Substitutions in an antibody against a YlxP-like protein

The target is a YlxP-like protein from Actinomycetota, possibly a single domain of it. Its site spans a helix, neighbouring strands and several loops.

Target sequence: MFVGALELDILLGDVHSLKQKRSVVRPVLAEVRKRFAVSVAEAGHTDLHRRTLIGVAVVAEAGEHVRDVLDSCERYVASRPEFELLSAHRRLLGPDD

Starting antibody Fv: VH: QVQLQESGPGLVKPSETLSLTCTVSGFSIYDSFLHWVRQAPGKGLEWLGVIYSRGSKEYNTPFTSRLTISVDTSKNQFSLKLSSVTAADTAVYYCARRNKSGGYHWGQGTLVTVSS VL: EIVLTQSPDFQSVTPKEKVTITCRASQSVGISLHWYQQKPDQSPKLLIKHADLLLSGIPSRFSGSGSGTDFTLTINSLEAEDAATYYCQQLFRIDRTFGQGTKLEIK

The antibody's heavy and light chains are marked HC and LC, and each is numbered sequentially. All structures and outcomes here are predicted by a model, not measured by experiment. Each variant is compared with the template, the best design up to that point.

The first variant, HC p.Phe33Val + LC p.Asp52Trp, is predicted to weaken binding. HC Phe33 lies against target residues Leu11 to Gly13 and Glu82 to Glu84, while LC Asp52 forms a salt bridge with target Arg75. Valine offers less surface and tryptophan has no charge, so either could be responsible. The variant cannot be placed reliably on the target.

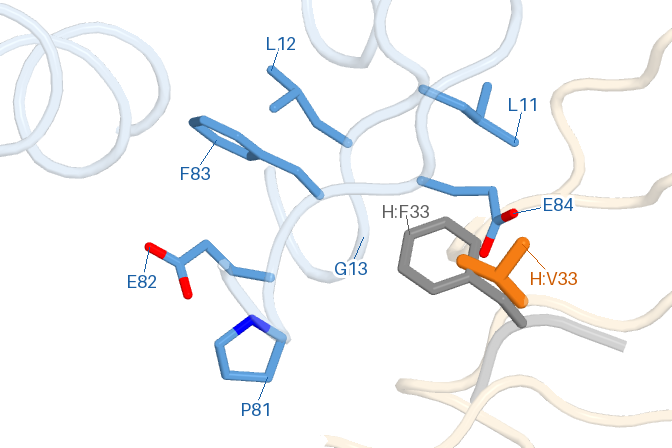
HC p.Phe33Val is overlaid on the template's pose, with the old side chain gray, the new one orange and target residues, including Leu11 and Phe83, blue. Dashes in these pictures mark polar contacts in a single prediction; only those that persist from model to model count as bonds in the text.

HC p.Arg98Gly gives a predicted loss. The arginine pairs with target Glu84 and hydrogen bonds to the target backbone at Ala78 and Phe83. Glycine has no side chain to do either and may also loosen the loop, although no dependable model of this complex emerges.

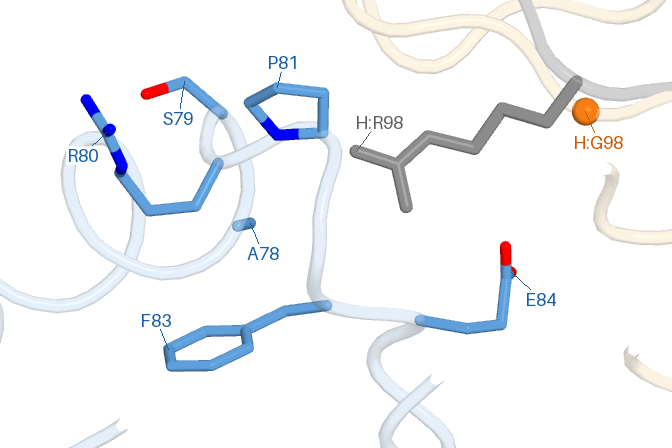
HC p.Arg98Gly is overlaid on the template's pose near target Ala78, Phe83 and Glu84.

LC p.Phe92Tyr is predicted to strengthen binding. Like phenylalanine, tyrosine rests against target Ala88 and His89. A backbone hydrogen bond to Ala88 drops out of this model, but new bonds reach His89 and the backbone of target Arg90. The added hydroxyl probably supplies a polar contact while preserving the ring's packing. This variant becomes the template.

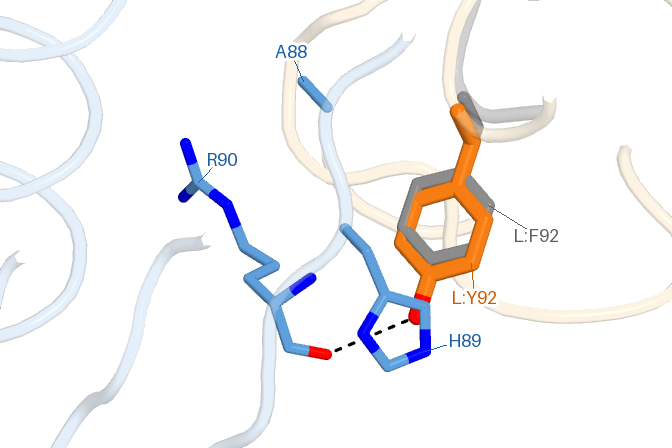
LC p.Phe92Tyr is shown with target Ala88, His89 and Arg90.

With LC p.Arg93Leu, predicted binding weakens. Both side chains only graze target Leu86 and Ser87, and leucine also brushes His89, so local contacts explain little. Farther away, HC Phe33 loses contact with target Glu82, and HC Ser56 loses its hydrogen bond to the backbone of target Leu12.

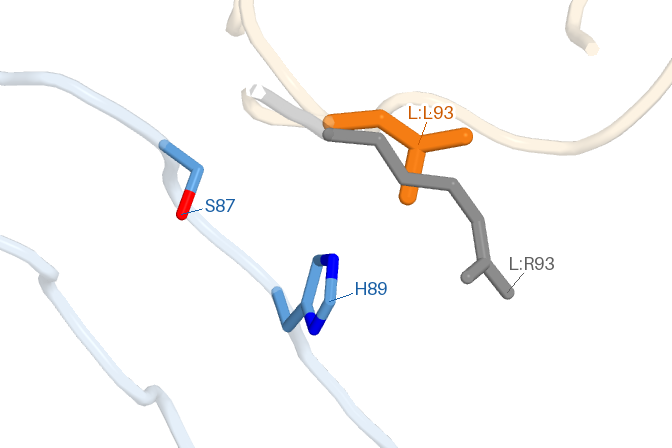
LC p.Arg93Leu is shown with target Ser87 and His89.

LC p.Tyr92Glu brings a large predicted loss. The ring that covers target Ala88 and His89 gives way to a flexible, charged side chain, and the antibody's placement becomes uncertain. Glutamate can accept hydrogen bonds, but it probably cannot replace a flat packing surface.

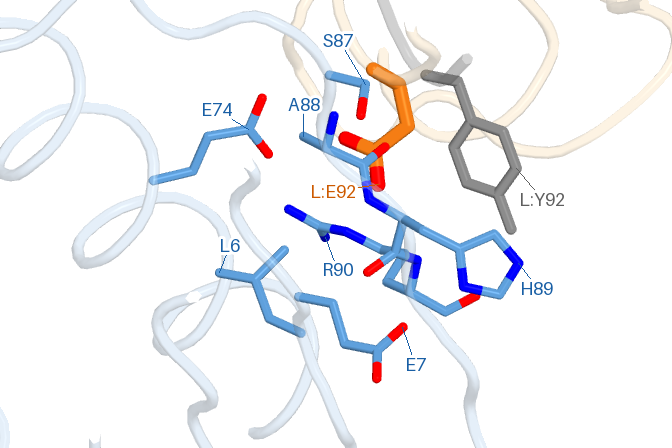
LC p.Tyr92Glu is overlaid on the template's pose near target Ala88, His89 and Arg90.

LC p.Leu53Glu + LC p.Arg93Asp brings a large predicted gain. LC Glu53 keeps leucine's packing against target Arg75 and adds a salt bridge. LC Asp93 hydrogen bonds to target His89, whereas the arginine hardly engages the target. Elsewhere, HC Asp31 no longer sits near the like charge of target Asp14, and LC Leu91 loses a backbone hydrogen bond to target Ala88. Both acids plausibly help, but their shares cannot be separated. Both enter the template.

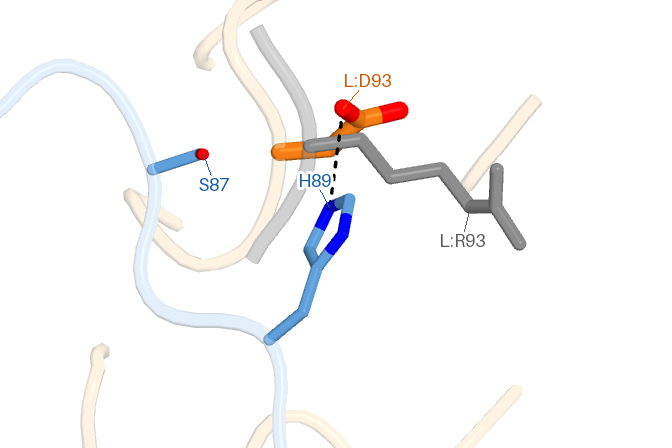
LC p.Arg93Asp is shown with target Ser87 and His89.

LC p.Ile31Gln is predicted to weaken binding greatly. Isoleucine lies against Asp71 and Arg75 on the target helix. Glutamine keeps the Asp71 contact but exchanges packing on Arg75 for a hydrogen bond. Meanwhile, LC Glu53 loses its packing and salt bridge with Arg75, and LC Ile94 leaves target Leu86. The new bond apparently fails to repay this wider disturbance.

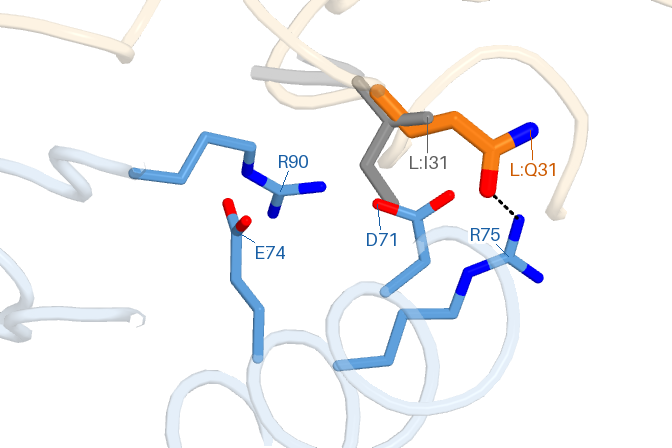
LC p.Ile31Gln is shown with target Asp71, Glu74 and Arg75.

For LC p.Ser32Glu, the result is a large predicted loss. Serine hydrogen bonds to target Glu74. Glutamate would put a longer, negative side chain beside that carboxylate, so repulsion and crowding are likely causes, though there is no trustworthy structure to confirm them.

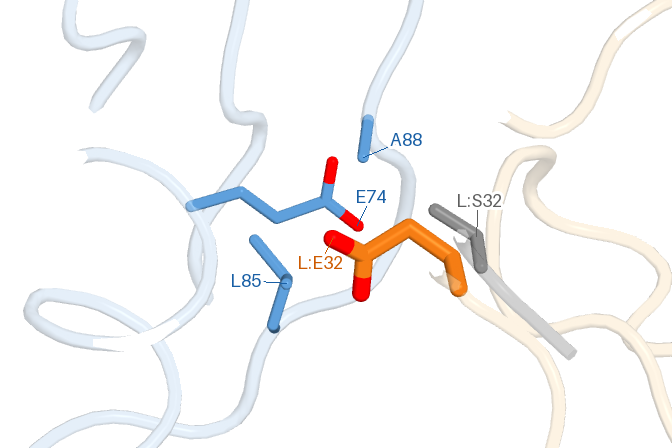
LC p.Ser32Glu is overlaid on the template's pose near target Glu74, Leu85 and Ala88.

HC p.Phe33Gly sharply weakens predicted binding. The ring's broad contact with the target segments around Leu12 and Phe83 shrinks to a faint touch on Glu84. HC Tyr52 shifts from target Asp14 toward Leu11 and Glu84, and HC Tyr30 meets target Pro81, but these contacts do not appear to compensate. A need for bulk at HC 33 would also fit the earlier variant containing valine.

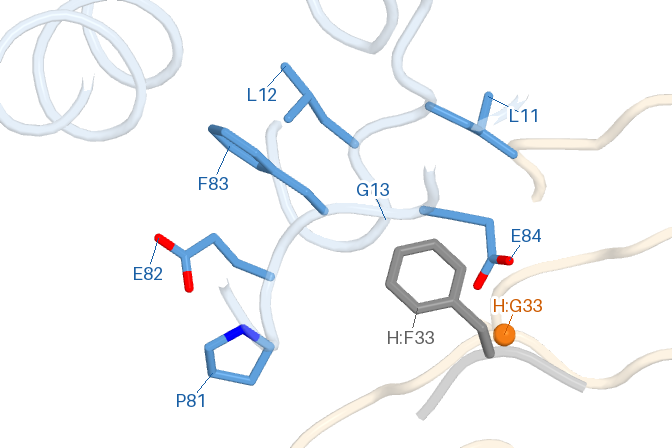
HC p.Phe33Gly is shown with target Leu11 to Gly13 and Pro81 to Glu84.

A large predicted loss follows LC p.Ser32Gly. The hydrogen bond to target Glu74 disappears, and HC Asp31 again approaches the like charge of target Asp14. Glycine can neither crowd nor repel Glu74, so the missing hydroxyl is the simplest explanation common to this variant and the glutamate one.

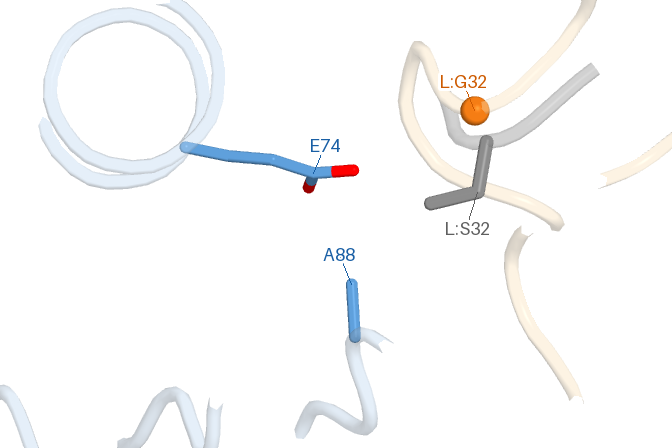
LC p.Ser32Gly is shown with target Glu74 and Ala88.

LC p.Tyr92Asp is predicted to weaken binding severely. In the template, tyrosine packs against target Ala88 and His89, bonds to both through its backbone, and also bonds to the backbone of Arg90. The aspartate variant has no reliably modelled position. As with glutamate, an acid seems a poor replacement for the ring.

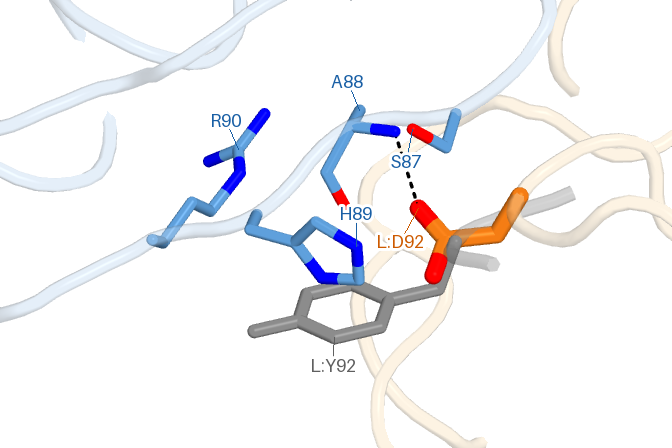
LC p.Tyr92Asp is shown with target Ser87 to Arg90.

HC p.Arg54Glu leaves predicted binding about the same. Arginine forms a salt bridge with target Asp14 and, through its backbone, a hydrogen bond with target Arg50, whereas glutamate only skims Arg50. With target charges of both signs nearby, reversal may exchange one attraction and repulsion for another. The template keeps arginine.

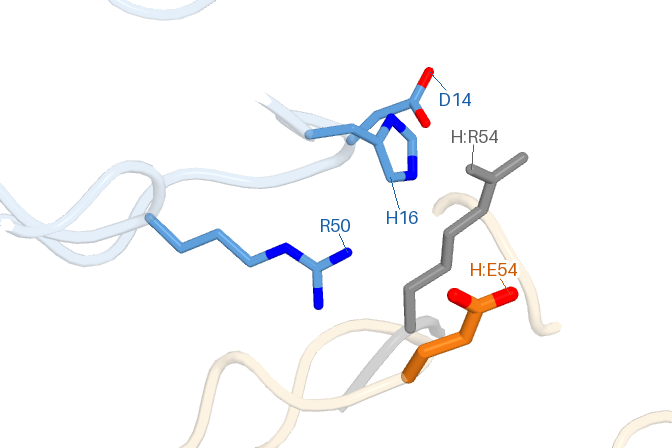
HC p.Arg54Glu is shown with target Asp14, His16 and Arg50.

HC p.Arg54Lys + HC p.Glu58Val is predicted to be roughly neutral. Lysine preserves the salt bridge with target Asp14, packs against it and His16, and hydrogen bonds to His16. Valine gives up glutamate's salt bridge and packing with target Arg51, but keeps contact with Leu86 and reaches Leu11. The effects may be small or may cancel, and neither substitution is retained.

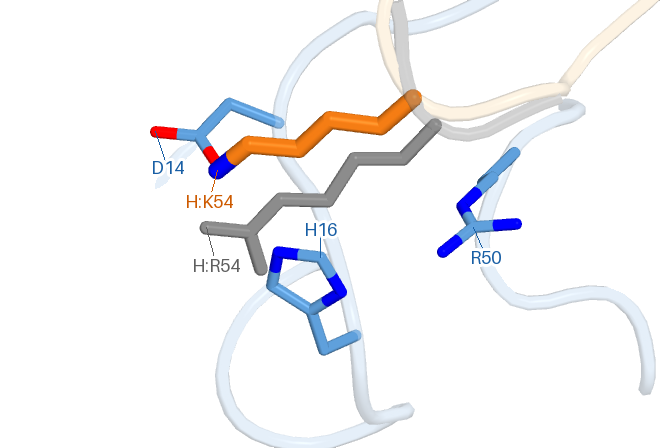
HC p.Arg54Lys is shown with target Asp14, His16 and Arg50.

LC p.Ile31Met + LC p.Tyr92Phe produces a large predicted loss. Methionine replaces the branched side chain against target Asp71 and Arg75, while phenylalanine removes the hydroxyl near target Arg90. The resulting complex is too uncertain to interpret. Earlier variants favor isoleucine over glutamine and tyrosine over phenylalanine at these positions, so both substitutions may contribute.

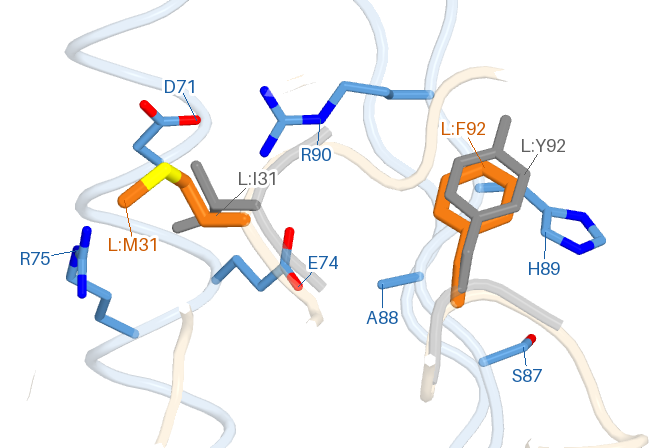
LC p.Ile31Met + LC p.Tyr92Phe is overlaid on the template's pose near target Asp71, Arg75, Ala88 and His89.

HC p.Tyr52Asn yields a predicted gain. Tyrosine leans on target Gly13 and Asp14, while asparagine keeps the Gly13 contact and hydrogen bonds to the backbone of Leu12 and Gly13. A short amide seems better matched to this loop's main chain. Nearby, HC Ser56 trades its contacts with target Leu11 and Leu12 for a hydrogen bond to Arg50, and HC Arg54 packs against Arg50 despite their like charges. The template now carries asparagine.

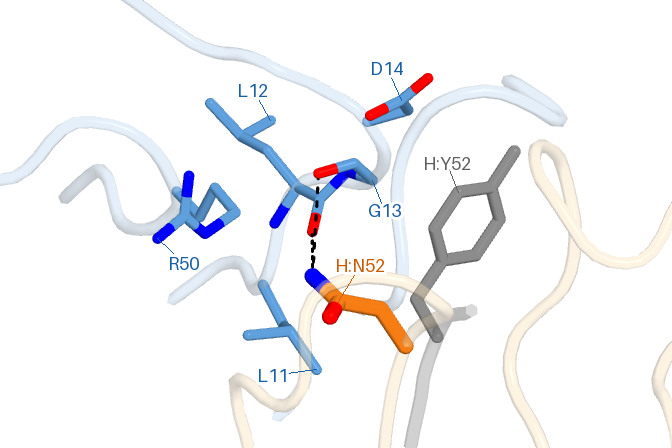
HC p.Tyr52Asn is shown with target Leu12, Gly13, Asp14 and Arg50.

LC p.Ser32Thr makes little difference to predicted binding. Threonine retains the hydrogen bond to target Glu74 and adds packing on Ala88. Further hydrogen bonds, from LC His50 to Glu74 and from HC Arg98 to the backbone of target Pro81, bring no evident benefit. Serine stays, but the result supports the inference that the hydroxyl is what matters here.

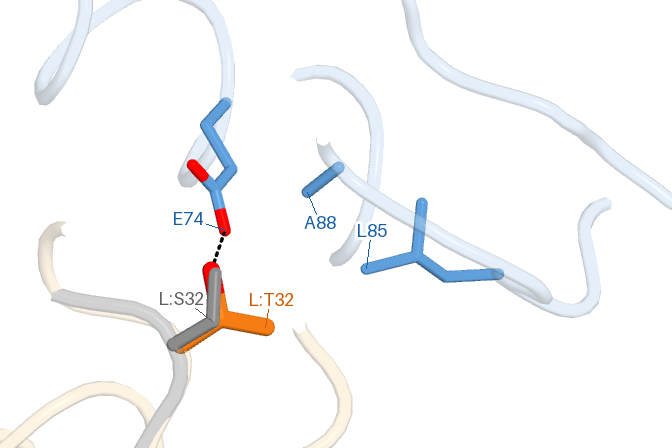
LC p.Ser32Thr is shown with target Glu74, Leu85 and Ala88.

With LC p.Glu53Asp, predicted binding is essentially unchanged. The shorter acid scarcely reaches target Arg75, losing both the packing and the salt bridge. That direct bridge therefore seems dispensable. A nearby negative charge may suffice, or LC Asp93 may account for much of the earlier paired gain. The template keeps glutamate.

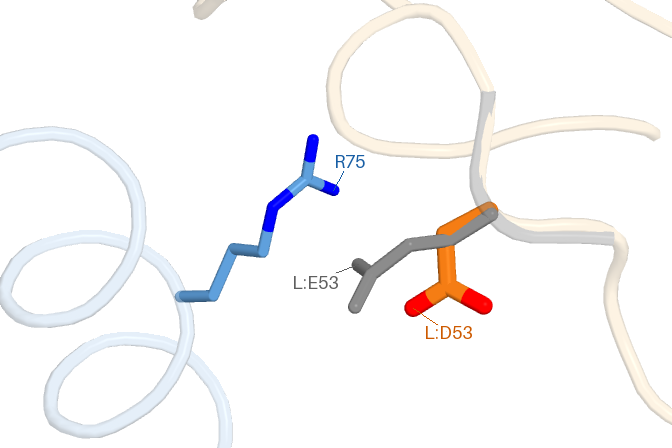
LC p.Glu53Asp is shown with target Arg75.

The best design overall is HC p.Tyr52Asn + LC p.Leu53Glu + LC p.Phe92Tyr + LC p.Arg93Asp, which is predicted to bind much more strongly than the starting antibody and has a confidently modelled interface.

Final sequence: VH: QVQLQESGPGLVKPSETLSLTCTVSGFSIYDSFLHWVRQAPGKGLEWLGVINSRGSKEYNTPFTSRLTISVDTSKNQFSLKLSSVTAADTAVYYCARRNKSGGYHWGQGTLVTVSS VL: EIVLTQSPDFQSVTPKEKVTITCRASQSVGISLHWYQQKPDQSPKLLIKHADELLSGIPSRFSGSGSGTDFTLTINSLEAEDAATYYCQQLYDIDRTFGQGTKLEIK

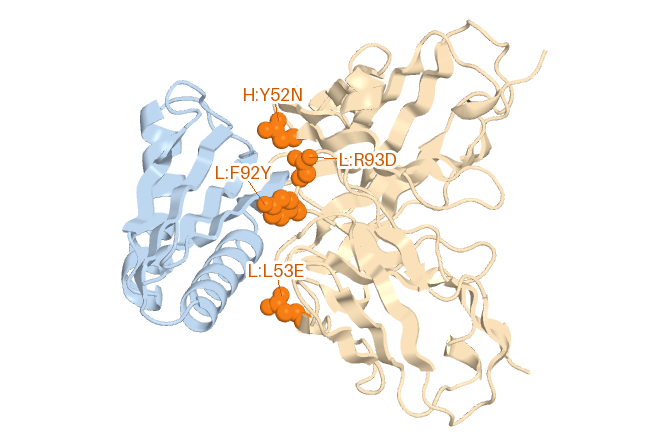
The final complex is shown with the target pale blue, the antibody pale orange and the side chains that differ from the start as orange spheres.

For this target, the predictions favor aromatic packing supported by well-placed hydrogen bonds. Phenylalanine at HC 33 spans the target segments around Leu12 and Phe83, and tyrosine at LC 92 covers the strand at Ala88 and His89. Arginine is favored at HC 98, where it joins HC His35 and LC Arg96, both left unvaried, around target Glu84. The target helix is best served by branched, nonpolar isoleucine at LC 31 and a small hydroxyl side chain, serine or threonine, at LC 32. Asparagine at HC 52 suits the target backbone at Leu12 and Gly13. Acids at LC 53 and LC 93, facing target Arg75 and His89, are favored as a pair.

The predictions argue against glycine at HC 33, HC 98 or LC 32, acids at LC 32 or LC 92, glutamine at LC 31 and leucine at LC 93. They allow more freedom at HC 54, which accepts either charge, and at LC 53, which accepts either acid, so a salt bridge in a model does not by itself mark a position as essential.